# Reshaping a nanobody against a thioredoxin

The target is the thiol reductase thioredoxin from Methanofollis aquaemaris, a member of a family of small proteins that reduce disulfide bonds. The binder is a 114-residue nanobody. All structures and binding effects here come from computation rather than measurement.

Target sequence: MARLVLIDFYSEWCGPCREQTAAVDEVTGRLGDRVEVQKVDVAERRDLVSAYRLTTVPTIVIEMDGKVVKRLERPVDAETLESLLNSLADDHET

Starting nanobody: QVQLVESGGGLVQAGGSLRLSCAASGSNFSSLDIGWYRQAPGKQRELVAAIYSDGSTRYADSVKGRFTLSRDNAKNTVYLQMNSLKPEDTAVYYCNVIRRAFYWGQGTQVTVSS

Backbone model:
Amino acid sequence: MARLVLIDFYSEWCGPCREQTAAVDEVTGRLGDRVEVQKVDVAERRDLVSAYRLTTVPTIVIEMDGKVVKRLERPVDAETLESLLNSLADDHET
Amino acid sequence: QVQLVESGGGLVQAGGSLRLSCAASGSNFSSLDIGWYRQAPGKQRELVAAIYSDGSTRYADSVKGRFTLSRDNAKNTVYLQMNSLKPEDTAVYYCNVIRRAFYWGQGTQVTVSS
Repeated sequence: MARLVLIDFYSEWCGPCREQTAAVDEVTGRLGDRVEVQKVDVAERRDLVSAYRLTTVPTIVIEMDGKVVKRLERPVDAETLESLLNSLADDHET
Repeated sequence: QVQLVESGGGLVQAGGSLRLSCAASGSNFSSLDIGWYRQAPGKQRELVAAIYSDGSTRYADSVKGRFTLSRDNAKNTVYLQMNSLKPEDTAVYYCNVIRRAFYWGQGTQVTVSS
């Protein structure tokens, strides 16, 4: 029953953000309904910047049942991200 | 941690020119991607020009051909040359690190009178 949510925080005209989002799209295409993806433009959502205490983009926050379980403040490739998401999903299966 | 300070704003007639400066302190400036943003009263802040660490630039369509970015890494400064200014360019102008554009300085006011 654990709900896995990936939040992809990005900014306009940020090259590393574009690369990170591409990796997110690749992985979530393979994982399907196992992960919900939210893409957040930090210029439009200052409330979320403050709530998550963001210091840089790209930042990925992974939540399970509404609680942060992982924060990635450096870009990761698709392979690394998929391994992480699979591990989190497997650890919380009932 | 880097601090950026904007300067060079002022009052100018339409068709005029201004050069804005974005001075950085406290960081390795040459590795930063710097953006210039503007915010007119009652409007959202918009990104209008960017200069990347590799030296490449990008401009919003509304300013392309009129605004030119340059950087002087020895002085830790980015310059925004604004030519052929229009009343629509009136705004507070801010610079920021694109990857960390969350907190803003006071900006510099540019006012273009018709």

The site on the target takes in the Ser11 to Cys14 loop, the Leu54 to Val57 loop, and nearby Val42, Ala43, Arg46 and Val49. At the outset, the nanobody's framework and second binding loop (CDR2) surround target Trp13, while its third loop (CDR3) reaches Cys14 and the Leu54 to Val57 stretch. Numbering runs sequentially along each chain, without an antibody scheme.

## Candidate 1: positions 58, 99 and 102

With asparagine in place of Arg58, glutamate in place of Arg99 and leucine in place of Phe102, the nanobody is predicted to bind far worse. No reliable pose emerges. Arg58 originally lies against target Trp13, Arg99 hydrogen-bonds to the backbone of target Val57, and Phe102 covers a largely nonpolar target patch of Val42, Val49 and Leu54 through Val57. Disturbing any of these could be responsible.

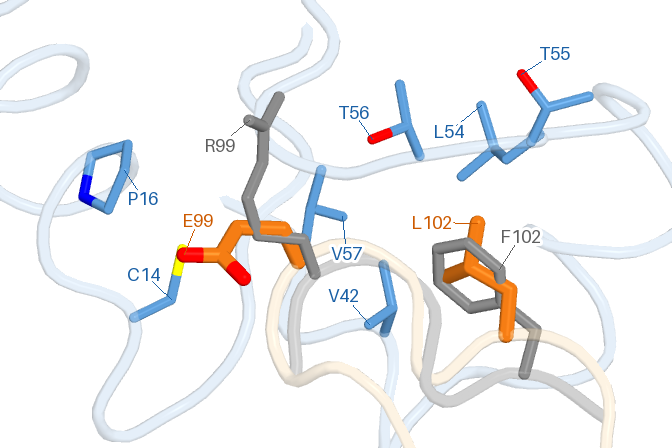
Substitutions at Phe102 and Arg99 near target Val42 and Leu54 to Val57, with old side chains gray, new ones orange and target residues blue. In every panel, a dashed line is a polar contact in that particular model; the text goes by what most predictions agree on, which may be fewer bonds.

## Candidate 2: position 50

Isoleucine in place of Ala50 gives a design predicted to bind much worse, with no dependable placement on the target. Ala50, in CDR2, packs against target Trp13. Its small methyl group probably leaves room for the indole ring that a branched isoleucine would crowd.

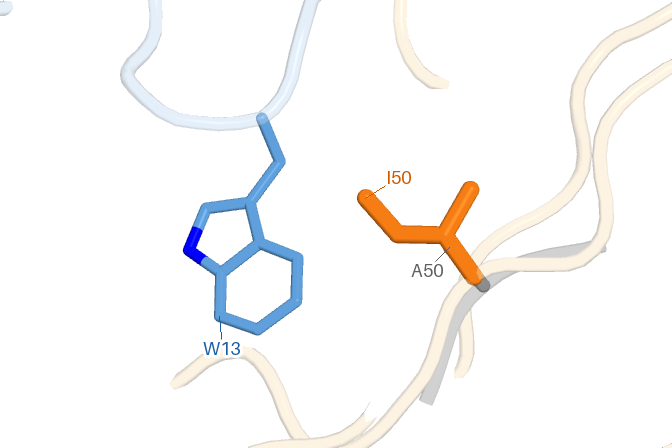
Isoleucine in place of Ala50, beside target Trp13.

## Candidate 3: positions 58, 98 and 100

This candidate has lysine in place of Arg58, tyrosine in place of Ile98 and leucine in place of Arg100, and is predicted to bind far worse. The original residues touch target Trp13, Cys14 and Thr56, respectively. Lysine keeps the charge but lacks arginine's flat end, which suits an aromatic neighbor. With the pose uncertain, though, the three effects cannot be separated.

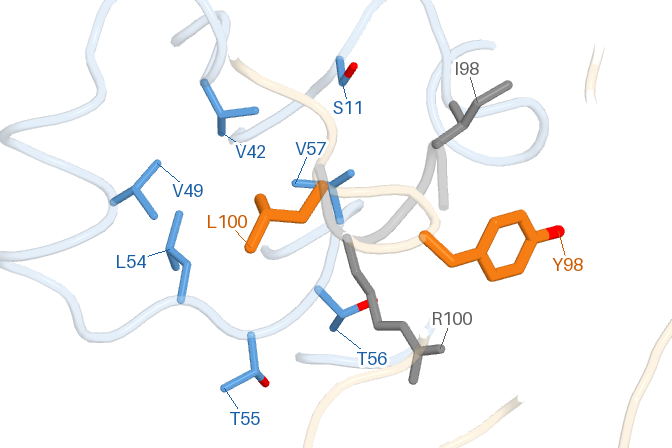
Substitutions at Arg100 and Ile98, with target Ser11, Val42 and Leu54 to Val57.

## Candidate 4: position 59

Isoleucine in place of Tyr59 is predicted to bind about as well as the starting design. Either side chain at this CDR2 position only grazes target Trp13, so the aromatic ring seems to contribute little. The substitution is not kept.

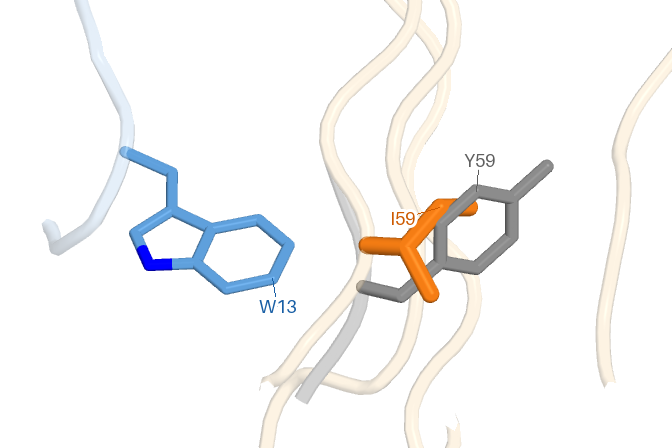
Isoleucine in place of Tyr59, near target Trp13.

## Candidate 5: positions 52, 58 and 102

Leucine in place of Tyr52, asparagine in place of Arg58 and leucine in place of Phe102 yield a nanobody predicted to bind much worse. It finds no convincing pose. Tyr52 hydrogen-bonds to the backbone of target Trp13, which a leucine side chain cannot do. That loss is plausible as a cause, but the other two substitutions also appear in candidate 1.

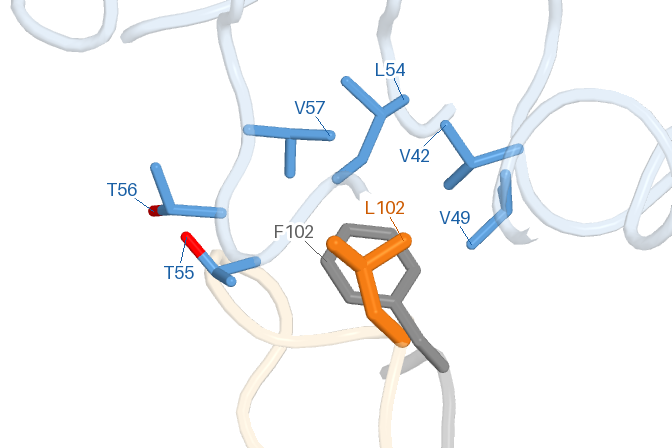
Leucine in place of Phe102, with target Val42, Val49 and Leu54 to Val57.

## Candidate 6: positions 52, 58 and 100

Given isoleucine in place of Tyr52, alanine in place of Arg58 and glutamine in place of Arg100, the binder is predicted to bind far worse. The first two remove a hydrogen-bonding group and a long packing surface from around target Trp13, while the third alters the residue against Thr56. The complex is too uncertain to show which matters most.

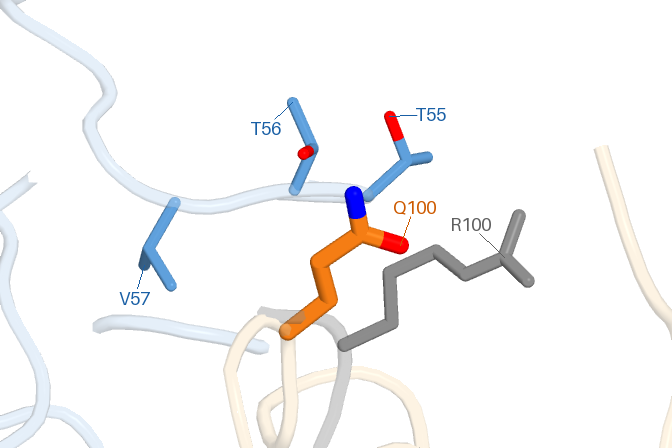
Glutamine in place of Arg100, beside target Thr55, Thr56 and Val57.

## Candidate 7: position 98

Asparagine in place of Ile98 is predicted to bind much worse, and leaves the pose unresolved. Ile98 rests on target Cys14. A polar amide is probably a poor replacement for hydrocarbon here, since burying it is costly without hydrogen-bond partners.

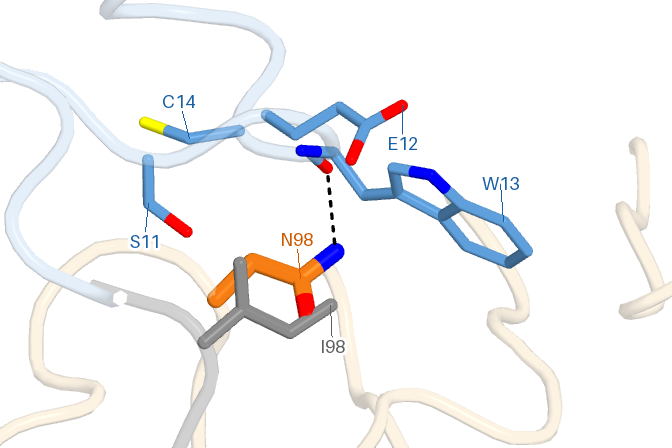
Asparagine in place of Ile98, beside target Ser11 to Cys14.

## Candidate 8: positions 98, 99 and 102

With leucine in place of Ile98, glutamine in place of Arg99 and histidine in place of Phe102, the nanobody is predicted to bind better. Leu98 trades packing on target Cys14 for a backbone hydrogen bond to Ser11. Gln99 keeps the backbone-to-backbone bond with Val57 but gives up arginine's other contacts there. His102 only brushes Leu54 and Thr55, leaving most of phenylalanine's patch.

Elsewhere, binder Ala101 gains contact with target Val42, and framework Tyr37 hydrogen-bonds to Ser11 and packs on Ala43. The gain may come from this reseating, though no single substitution can be credited. All three carry forward in the best design so far.

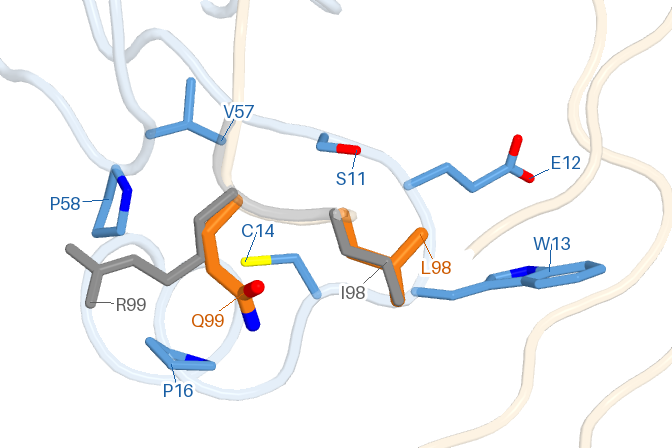
Substitutions at Arg99 and Ile98, with target Ser11 to Cys14, Pro16 and Val57.

## Candidate 9: positions 31, 58 and 99

Next come leucine in place of Ser31, asparagine in place of Arg58 and glutamate in place of Gln99, a combination predicted to bind far worse than the best design so far. No trustworthy pose results. Ser31, in CDR1, has no steady contact to lose, so suspicion falls on shortening the side chain against target Trp13 or adding a negative charge by Val57.

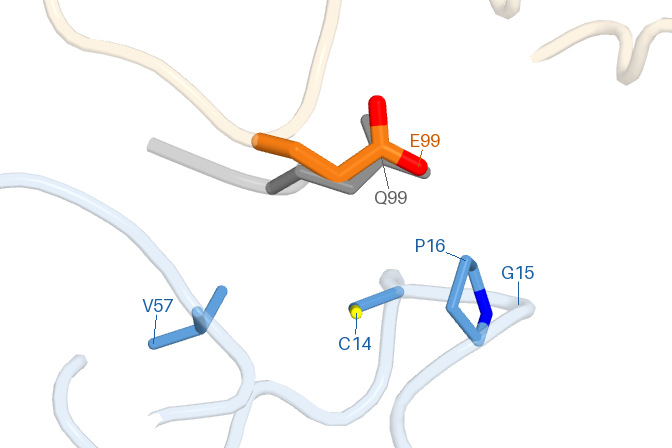
Glutamate in place of Gln99, near target Cys14, Pro16 and Val57.

## Candidate 10: positions 54, 99 and 102

A nanobody with asparagine in place of Asp54, glutamate in place of Gln99 and leucine in place of His102 is predicted to bind much worse. Binder position 54 remains out of steady contact, and Glu99 keeps the backbone bond to target Val57. Leu102 spreads over Val42, Val49 and Leu54 to Thr56, while binder Tyr103 gains packing on Val49 and a hydrogen bond to Leu54's backbone.

However, Tyr37 loses its hold on Ser11 and Ala43, and Ala101 leaves Val42. Leucine may be competing with Ala101 for the patch, although the new charge at 99 could also be to blame.

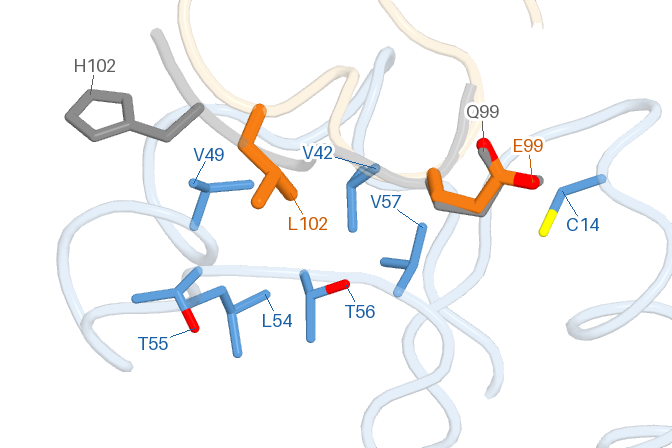
Substitutions at His102 and Gln99, with target Val42, Val49 and Leu54 to Val57.

## Candidate 11: position 103

Glutamate in place of Tyr103 is predicted to bind neither better nor worse to any clear degree. This CDR3 position loses its packing on target Thr55, and binder His102 settles there instead, perhaps compensating. Tyrosine stays in the best design so far.

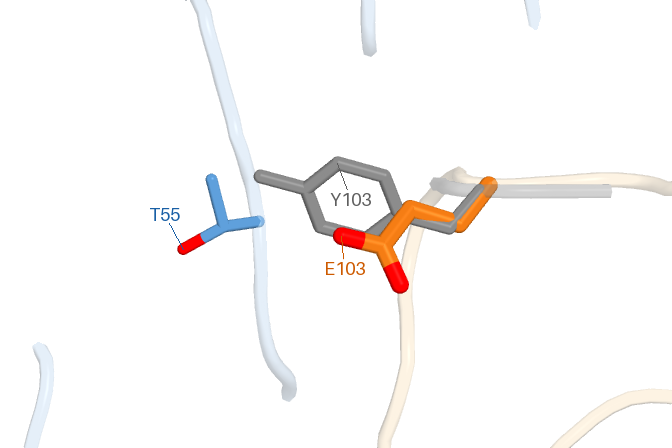
Glutamate in place of Tyr103, near target Thr55.

## Candidate 12: position 99

With asparagine in place of Gln99, the design is predicted to bind far worse and has no credible pose. Gln99 bonds to target Val57 through its backbone, which asparagine could in principle do too, so the contacts do not explain the result. An amide one carbon closer to the main chain may favor a different loop shape.

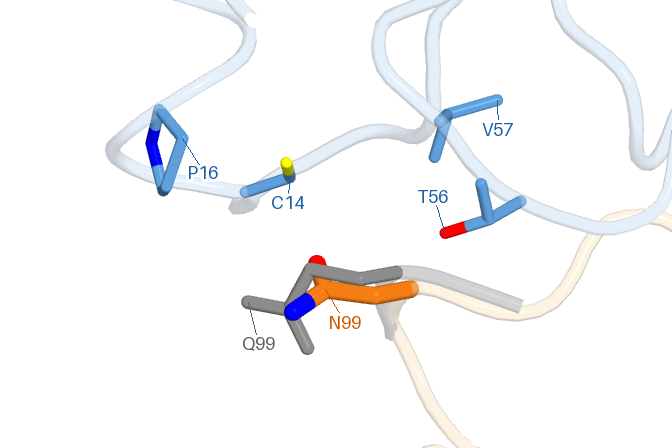
Asparagine in place of Gln99, near target Cys14, Pro16, Thr56 and Val57.

## Candidate 13: position 103

Arginine in place of Tyr103 is predicted to bind better. Arg103 makes no steady target contact, and binder His102 takes over the packing on Thr55. Glutamate produces the same handover without a gain, so contacts alone cannot account for this. The positive charge may suit a target that is acidic overall. Arg103 joins the best design so far.

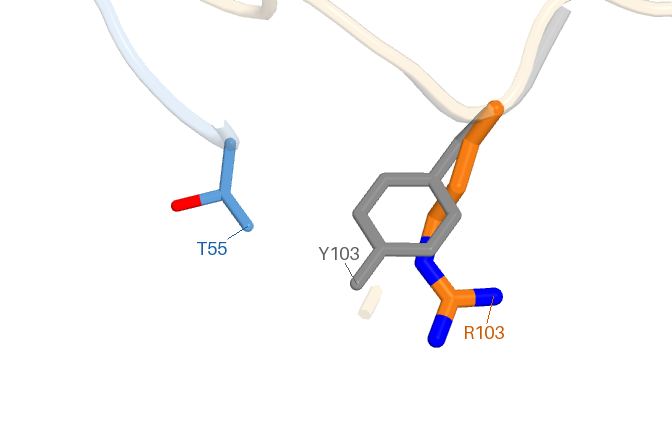
Arginine in place of Tyr103, near target Thr55.

## Candidate 14: positions 58, 99 and 101

Combining asparagine in place of Arg58, arginine in place of Gln99 and serine in place of Ala101 gives a binder predicted to bind much worse. Its position on the target is uncertain. In the best design so far, Ala101 nestles against target Val42, Val49 and Leu54 to Thr56, where a hydroxyl may be unwelcome. Arginine at 99 is compatible with the starting pose, but the change beside Trp13 remains another suspect.

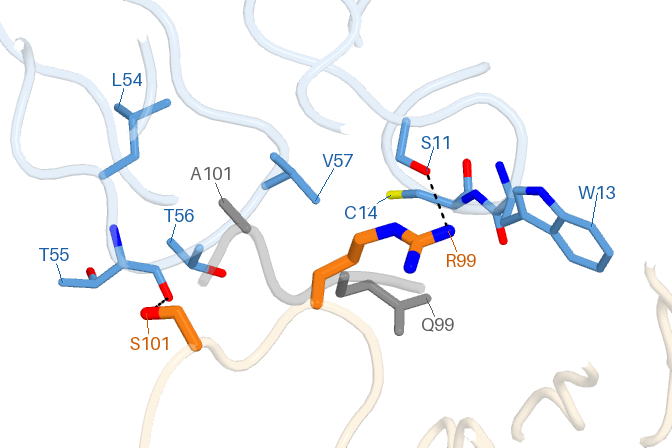
Substitutions at Gln99 and Ala101, with target Trp13, Cys14 and Leu54 to Val57.

## Candidate 15: positions 50, 52 and 99

Methionine in place of Ala50, alanine in place of Tyr52 and valine in place of Gln99 are together predicted to bind far worse, with no well-defined pose. Methionine may crowd target Trp13, as inferred for isoleucine. Alanine cannot supply tyrosine's hydrogen bond, and branched valine could strain the backbone facing Val57.

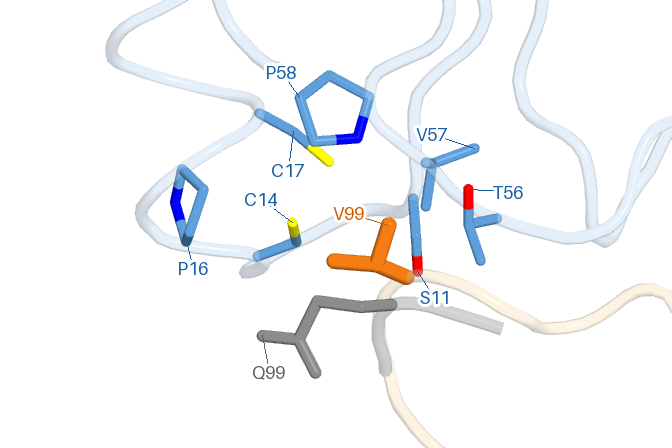
Valine in place of Gln99, overlaid on the earlier design's pose near target Cys14, Pro16 and Val57.

## Candidate 16: positions 58, 59 and 99

With asparagine in place of Arg58, valine in place of Tyr59 and leucine in place of Gln99, the nanobody is predicted to bind much worse. It adopts a different pose. Asn58 lies on target Thr55 rather than Trp13, and Val59 has no lasting contact. Leu99 abandons the Val57 backbone bond to pack on Val49 and Leu54 to Thr56. This greasy contact apparently does not make up for the original arrangement.

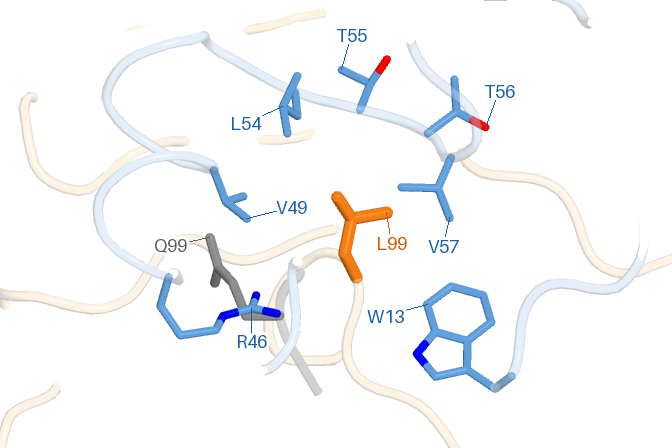
Leucine in place of Gln99, with the old binder overlaid on this candidate's pose near target Val49 and Leu54 to Val57.

## Candidate 17: positions 58, 99 and 101

Asparagine in place of Arg58, arginine in place of Gln99 and proline in place of Ala101 produce a design predicted to bind far worse. It has no reliable pose. Ala101 forms a backbone-to-backbone hydrogen bond with target Thr55, and proline both lacks a backbone NH and restricts the loop. Still, the other two substitutions are shared with candidate 14, so proline cannot be singled out.

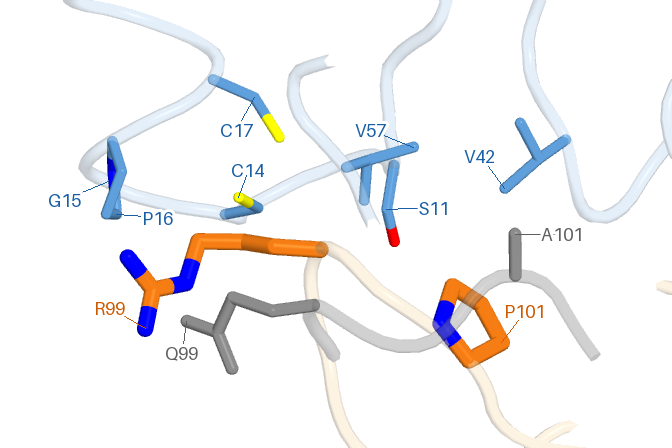
Substitutions at Gln99 and Ala101, overlaid on the earlier design's pose near target Cys14, Pro16, Val42 and Val57.

## What this target wants

The best design overall is candidate 13, carrying Leu98, Gln99, His102 and Arg103. It is predicted to bind far better than the starting nanobody, with a confidently modelled interface.

Final nanobody: QVQLVESGGGLVQAGGSLRLSCAASGSNFSSLDIGWYRQAPGKQRELVAAIYSDGSTRYADSVKGRFTLSRDNAKNTVYLQMNSLKPEDTAVYYCNVLQRAHRWGQGTQVTVSS

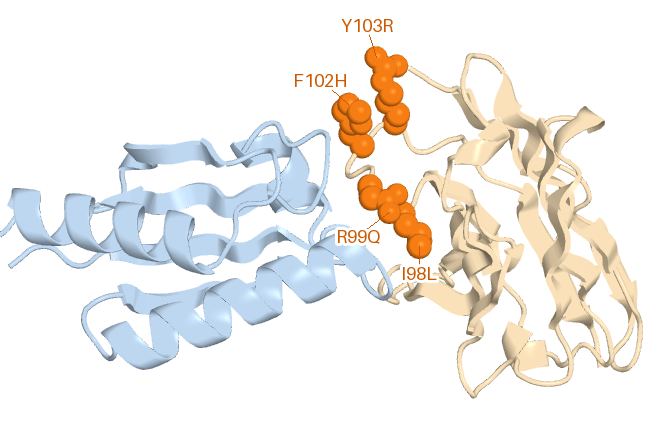
The final complex, with the target pale blue, the binder pale orange and side chains that differ from the start as orange spheres.

Around target Trp13, the predictions favor keeping binder Leu47, Ala60, a small Ala50, hydrogen-bonding Tyr52 and Arg58. Although Arg58 sits near the like-charged target Arg18, every candidate replacing it is predicted to bind far worse; none changes it alone. The framework also contributes, with Tyr37 on target Ser11 and Ala43, and Gln39 and Trp104 on Arg46.

In CDR3, the predictions favor an aliphatic residue at 98, glutamine at 99 with its backbone paired to target Val57, and alanine at 101 against the Val42, Val49 and Leu54 patch. Histidine at 102 suits this arrangement beside Thr55, and arginine is preferred at 103 despite making no steady contact. They argue against bulk at 50 and asparagine at 98 or 99, and against adding nonpolar contacts at the expense of the hydrogen bonds to Ser11 and Val57.